Designing a minibinder against a bacterial DUF1330 protein

The target is a bacterial DUF1330 domain-containing protein: MPNDSRPKGYWVAHVDVHDMERYKDYINANGPVFAEYDARFLVRGGGREVREGQFRSRTVVIEFKDFETAKACYDSMAYQDAKALRDPVSAGDMQIIEGYGE

The starting design is a 71-residue minibinder: QSKKKLSKKEKRKARQRIRQLRKLIRKVKRRLAAAAKAGGKASPKQVAISKHILRIMQRALRYVRRELASQ

Modelled complex:
Amino acid sequence: MPNDSRPKGYWVAHVDVHDMERYKDYINANGPVFAEYDARFLVRGGGREVREGQFRSRTVVIEFKDFETAKACYDSMAYQDAKALRDPVSAGDMQIIEGYGE
Amino acid sequence: QSKKKLSKKEKRKARQRIRQLRKLIRKVKRRLAAAAKAGGKASPKQVAISKHILRIMQRALRYVRRELASQ
């Protein structure tokens, strides 16, 4: 059997939220989507200190079982519907990254 | 619950929000209707989650309309 210890997949996002009350609609919508993909929040807008460079104010890091699952979640119909709620009230940079395996 | 007075700018944003939500709701309703007719090419879980998201959109629309109407 192949080894199942594949590197994890991650969403890494830095977001400015222009209207938090409206952004909460997106937050309420995305929970069931992330649950379907067994996603785990590692960072969810927690406190931070910028040491170098510039970053949008809210950081989110979400862990998925692998890179393909992280991509599948983003491309899913349900996620894209949830994302439409955040698009007019936020601006962000988001990437999907393969984790460091051992 | 106290009624909040909205500025002219806030009223314009509320009307824009209503238009945006109506557009999103129409899009999702059409997609869900197409999925039902096509025999469920989208997964049942994805359809159920999209229905949940539709309800969130509809509640958001109702809230903004009530807030604007109270002015």
């Amino acid at each position: 059997m192949p080894n199942d210890s594949r590197p994890k997949g991650y969403w890494v996002a830095h977001v400015d939220v222009h209207d938090m009350e409206r952004y909460k609609d997106y937050i309420n919508a995305n929970g069931p989507v992330f649950a379907e993909y067994d996603a785990r929040f590692l960072v969810r807008g927690g406190g931070r200190e910028v040491r170098e460079g510039q970053f949008r104010s809210r950081t989110v890091v979400i862990e998925f079982k692998d890179f393909e699952t992280a991509k599948a979640c983003y491309d899913s119909m349900a996620y894209q519907d949830a994302k439409a709620l955040r698009d007019p009230v936020s601006a962000g940079d988001m990437q999907i990254i393969e984790g460091y395996g051992e | 619950q106290s009624k909040k007075k909205l500025s002219k700018k806030e009223k314009r944003k509320a009307r824009q929000r209503i238009r945006q939500l109506r557009k999103l709701i129409r899009k999702v309703k059409r997609r869900l209707a197409a999925a039902a007719k096509a025999g469920g090419k989208a997964s049942p879980k994805q359809v159920a989650i999209s229905k949940h998201i539709l309800r969130i959109m509809q509640r958001a629309l109702r809230y903004v309309r009530r807030e604007l109407a109270s002015q």

Every structure and outcome described here was computed, and none was measured.

The first variant changed the binder's arginine 31 to leucine and isoleucine 49 to valine, and the predicted verdict was much weaker binding. Arg31, in the first helix, had lain against target Met77 and formed a salt bridge with Asp81. Ile49, in the second helix, had nestled among target Pro32, Val33, Glu36 and Ala78. Leucine cannot form a salt bridge and valine fills less space, but the variant could not be placed reliably on the target, so its contacts are unknown. The starting sequence remained the working design.

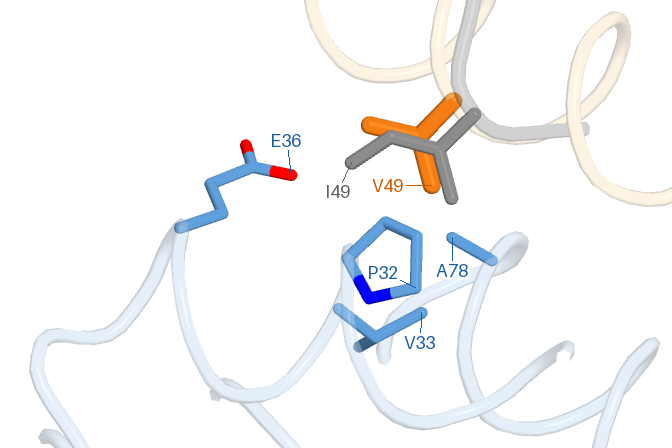
Isoleucine 49 to valine near target Pro32, Val33, Glu36 and Ala78, with the old side chain gray, the new one orange and the target's residues blue. Only one of the repeated predictions is pictured each time, with dashes for its possible hydrogen bonds; the discussion ignores those that don't recur across predictions.

With leucine 21 to valine and histidine 52 to asparagine, the modelled interaction was undermined. Leu21, in the first helix, had only grazed target Leu85, while His52, in the second, had rested on target Pro32. Neither replacement kept a steady contact. Binder Ile53 and Ile56 also lost some packing, which new contacts elsewhere apparently did not repay.

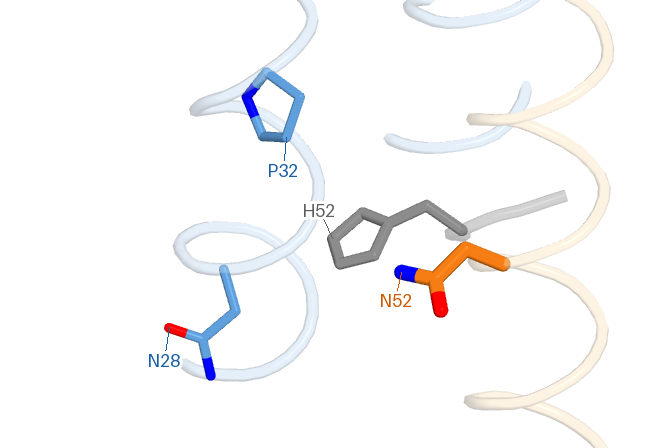
Histidine 52 to asparagine, with target Asn28 and Pro32.

Against the working design, glutamine 20 to histidine with isoleucine 53 to asparagine was predicted to lose heavily on binding. His20, in the first helix, gained a hydrogen bond to the backbone of target Ala84 and packed against Pro88. In the second helix, Ile53 had covered target Ala29, Ala78, Asp81 and Ala82, whereas Asn53 packed only on Ala29 and hydrogen-bonded to the Ala78 backbone. A polar amide probably suits this alanine-rich patch poorly.

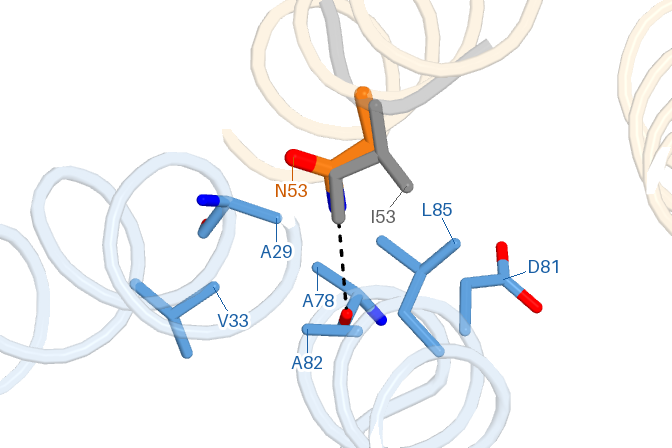
Isoleucine 53 to asparagine, with target Ala29, Ala78, Asp81 and Ala82.

Next, alanine 14 to serine and serine 50 to methionine raised predicted binding. Position 14, in the first helix, had no steady contact before or after, and Met50, in the second, gave up the serine's hydrogen bond to target Asp81. Binder Arg17 left target Arg22, a like charge, and bonded to the Leu85 backbone, while Gln46 and Ile49 each lost some contact. These shifts do not clearly explain the gain. Both mutations entered the working design.

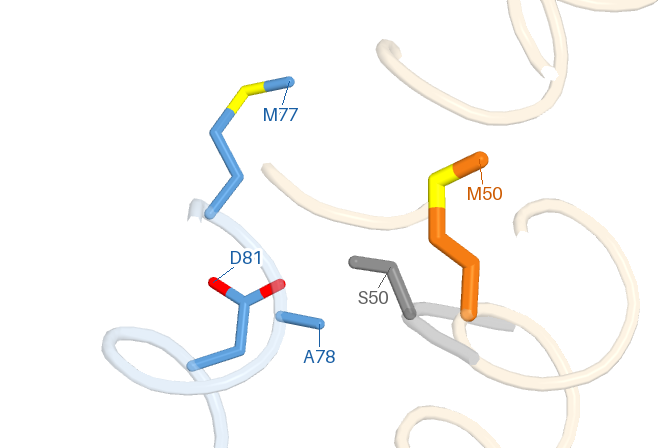
Serine 50 to methionine, with target Met77, Ala78 and Asp81.

The complex bearing histidine 52 to glutamate and alanine 60 to asparagine was predicted to be far looser than that of the working design. His52 had been touching target Pro32 and hydrogen-bonding to the Asn28 backbone, and glutamate did neither. Further along the second helix, Asn60 gained a hydrogen bond to target Asp25, but binder Arg17 lost its bond to Leu85. An added negative charge may also have been unwelcome near this acidic surface.

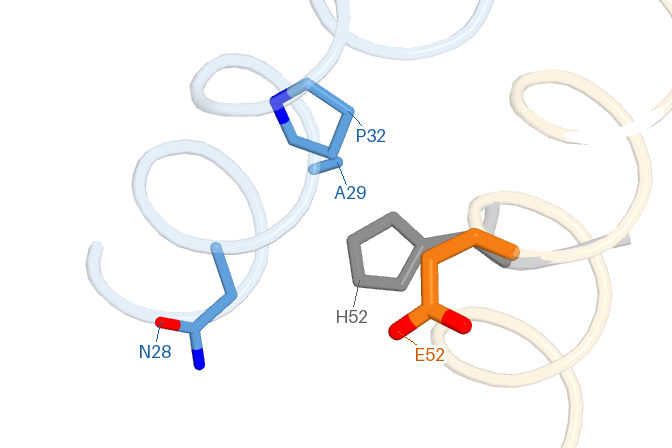
Histidine 52 to glutamate, with target Asn28, Ala29 and Pro32.

For glutamine 20 to methionine with isoleucine 49 to histidine, the computed verdict was much poorer binding. Gln20 had by now been hydrogen-bonding to the backbone of target Ala84, which methionine's side chain cannot do. His49 packed on target Ala78 in place of Pro32 and Glu36, and the Arg17 bond to Leu85 was lost. A flat, polar ring may fit this site less well than a branched hydrocarbon.

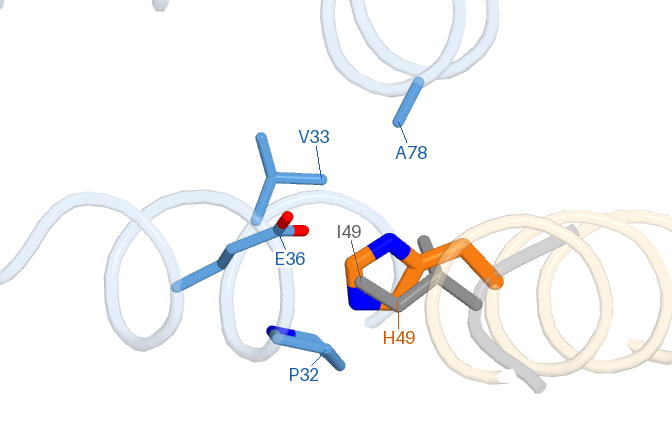
Isoleucine 49 to histidine, with target Pro32, Val33, Glu36 and Ala78.

With leucine 24 to phenylalanine and tyrosine 63 to glutamate, the predicted interaction was weakened. Phe24, in the first helix, lay on target Ala84 just as leucine had. Late in the second helix, Tyr63 had packed against target Arg22, whereas Glu63 sat near Asp25, where like charges would repel. Binder Arg17 traded its Leu85 bond for contact with Arg22 and a salt bridge to Asp25, evidently without rescuing the variant.

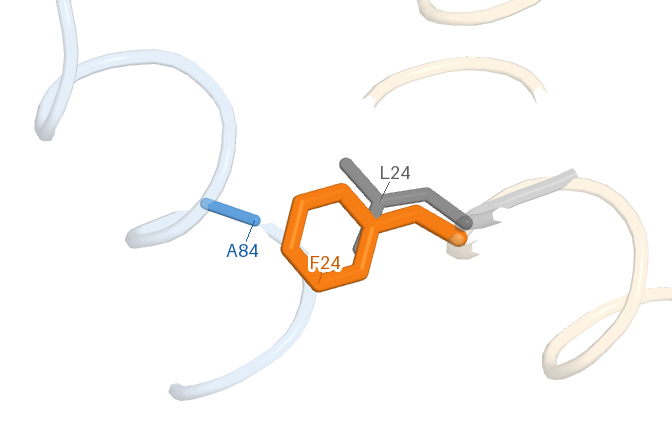
Leucine 24 to phenylalanine, with target Ala84.

Compared with the working design, glutamine 20 to tryptophan with isoleucine 53 to valine was expected to lose by a wide margin. Trp20 merely brushed target Ala84, without the backbone hydrogen bond, and the Arg17 bond to Leu85 again disappeared. Val53 kept target Asp81 but no longer reached Ala78. Being nonpolar may not be enough at position 53, although the tryptophan could equally have caused the loss.

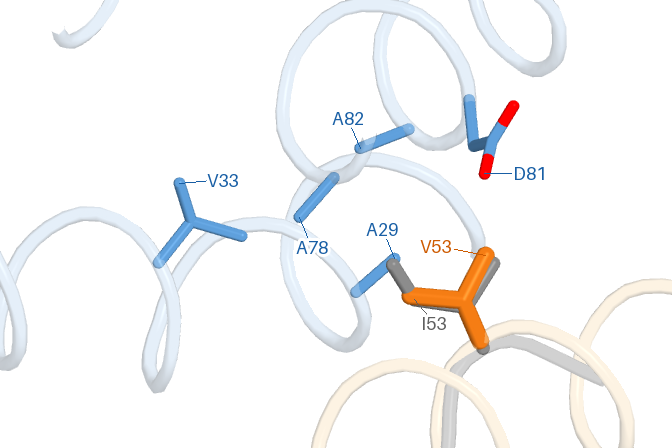
Isoleucine 53 to valine, with target Ala29, Ala78, Asp81 and Ala82.

Leucine 24 to methionine together with arginine 59 to tyrosine lowered predicted binding. Met24 kept target Ala84 and added Leu85, while position 59, in the second helix, had no steady contact in either form. The contacts do not account for this result. Methionine's flexibility or the loss of a positive charge may have contributed.

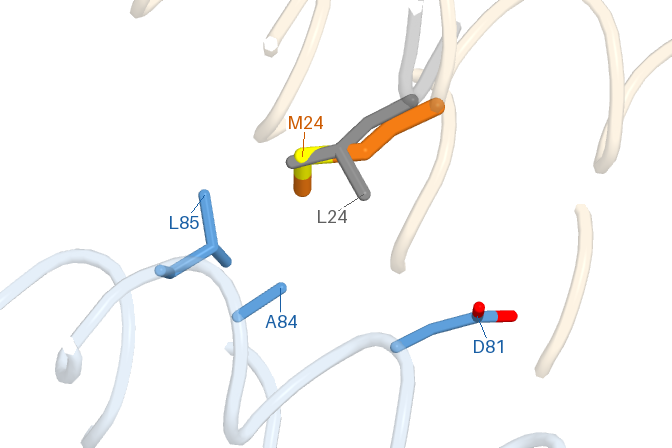
Leucine 24 to methionine, with target Asp81, Ala84 and Leu85.

The modelled complex with leucine 24 to arginine and histidine 52 to aspartate was looser than that of the working design. Arg24 kept target Ala84 and gained packing and a salt bridge with Asp81. Asp52, however, lost the bond to the target's Asn28 backbone and scarcely reached Pro32. The short, acidic side chain may have cost more than the salt bridge supplied.

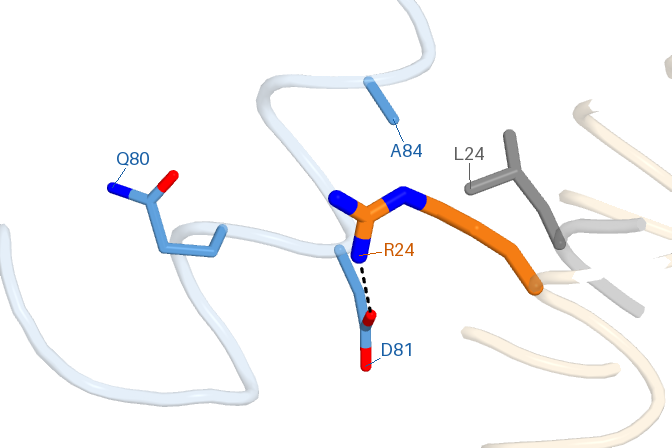
Leucine 24 to arginine, with target Gln80, Asp81 and Ala84.

For arginine 17 to tyrosine with methionine 50 to serine, the predicted verdict was improved binding. Tyr17, in the first helix, gave up the bond to target Leu85 but packed on both Arg22 and Pro88. An aromatic ring can lie against an arginine without charge repulsion, which may have helped. The restored Ser50 again hydrogen-bonded to target Asp81. Binder Ser14 gained a hydrogen bond to Arg22, and Gln46 bonded to Glu36 and the Met77 backbone, while His52 and Tyr63 lost their hold. Neither mutation can be credited alone, and both were carried forward.

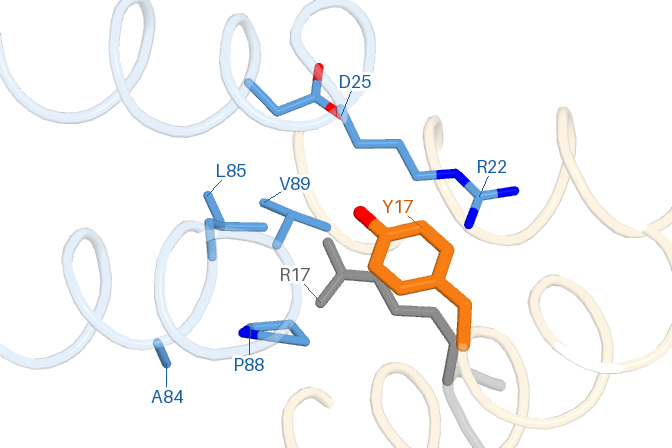
Arginine 17 to tyrosine, with target Arg22, Leu85 and Pro88.

Owing to glutamine 46 to glutamate and histidine 52 to arginine, the computed interaction was badly undermined. Gln46, early in the second helix, had hydrogen-bonded to target Glu36 and to the backbones of Met77 and Ala78. Glutamate has nearly the same shape but cannot donate hydrogen bonds, and it made only glancing contact. That loss probably outweighed the packing Arg52 gained on target Pro32.

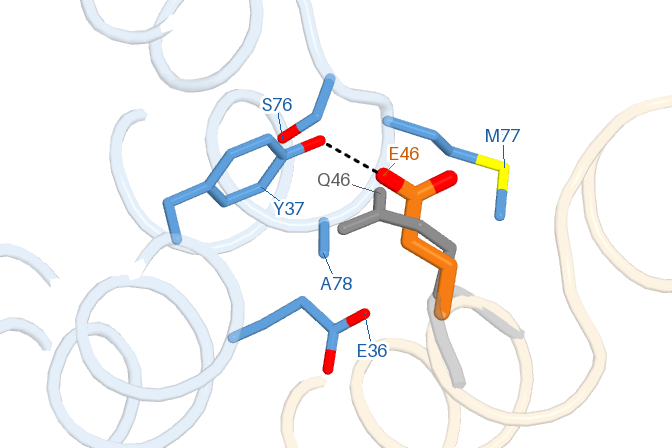
Glutamine 46 to glutamate, with target Glu36, Met77 and Ala78.

Against the working design, lysine 3 to phenylalanine with lysine 13 to glutamate was predicted to win on binding. Position 3, in the binder's opening loop, made no steady contact, and position 13, in the first helix, only skimmed target Arg22 before and after. Glutamate may be a better neighbour for that arginine, but the contacts leave the gain unexplained. Both mutations joined the working design.

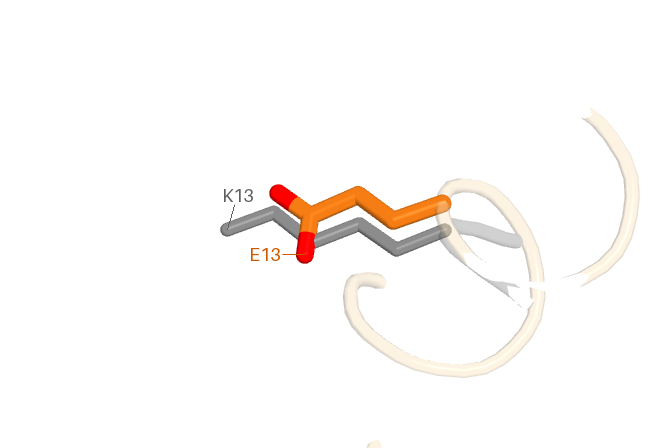
Lysine 13 to glutamate, with no target residue near enough to be drawn.

Here alanine 42 to valine and glutamine 46 to aspartate reduced predicted binding. Ala42, in the loop between the helices, had touched target Met77, and the bulkier valine lost that contact. Asp46 made none of the glutamine's hydrogen bonds and placed a negative charge beside target Glu36, presumably replacing attraction with repulsion.

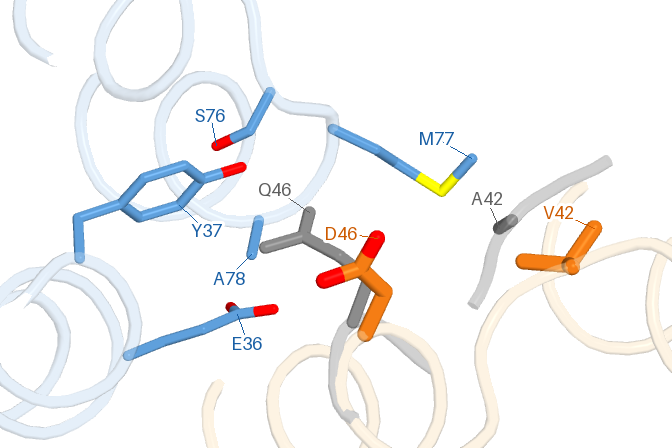
Glutamine 46 to aspartate and alanine 42 to valine, with target Glu36, Met77 and Ala78.

The complex carrying glutamine 46 to glutamate and glutamate 67 to aspartate was expected to be much looser than that of the working design. Glu46 had no steady contact, and Asp67, near the binder's end, lost only a faint touch on target Arg22. Binder His52 regained Asn28 and Pro32, but Ser50 lost its bond to Asp81 and Ile53 slipped off Ala82. Since an acid at position 46 had fared poorly with each partner mutation, it was the likelier cause.

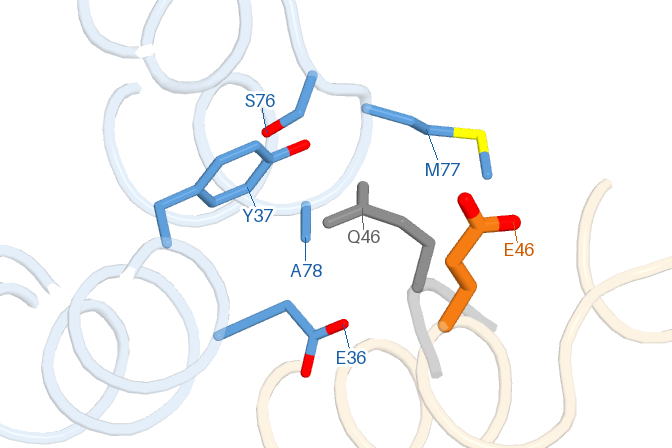
Glutamine 46 to glutamate, with target Glu36, Tyr37, Met77 and Ala78.

For valine 28 to phenylalanine with isoleucine 56 to arginine, the modelled verdict was sharply worse binding. Phe28, in the first helix, made firmer contact with target Asp81. In the second, Ile56 had covered target Asp25, Asn28 and Ala29, and Arg56 formed a salt bridge with Asp25 but left Ala29. Binder Gln46, Ile53 and Met57 all lost contacts, suggesting that one or both larger side chains disturbed the fit.

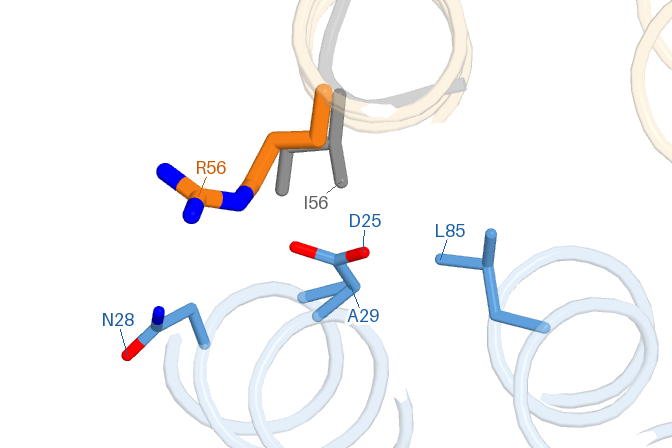
Isoleucine 56 to arginine, with target Asp25, Asn28 and Ala29.

The best design overall carried lysine 3 to phenylalanine, lysine 13 to glutamate, alanine 14 to serine and arginine 17 to tyrosine, with position 50 back at serine. Its interface was modelled with confidence, and its predicted binding was far better than at the start.

Its sequence was: QSFKKLSKKEKRESRQYIRQLRKLIRKVKRRLAAAAKAGGKASPKQVAISKHILRIMQRALRYVRRELASQ

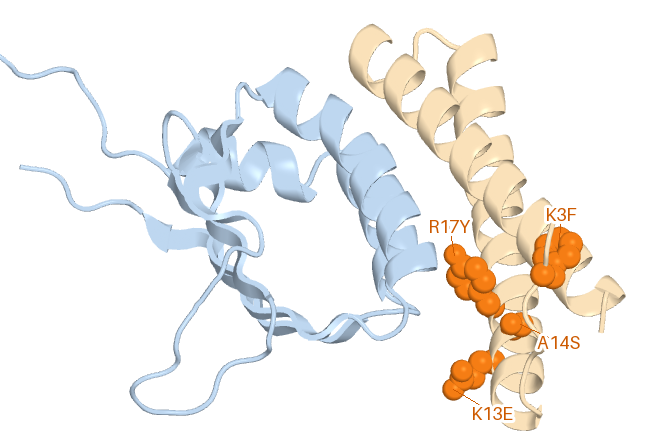
The whole final complex, with the target pale blue, the binder pale orange and the side chains that differ from the start as orange spheres.

Because mutations came in pairs, the preferences at single positions remain inferences. The predictions favored isoleucine at binder positions 49, 53 and 56, covering the target's helical surface around Ala29, Pro32, Val33, Ala78 and Ala82, with Leu24 on Ala84 and Met57 on Leu85. They favored hydrogen-bond donors facing the target's acids: Gln46 at Glu36 and the nearby backbone, and Arg31 and Ser50 at Asp81, although the serine was dispensable in one improved variant. Near target Arg22 and Pro88, they favored an aromatic Tyr17 accompanied by a small, polar Ser14.

The predictions disfavored variants with acids at binder positions 46, 52 or 63, those that shortened the central isoleucines or made them polar, and those that replaced Gln20, Leu24 or His52. A new hydrogen bond or salt bridge was often not enough for a predicted gain when existing packing was lost.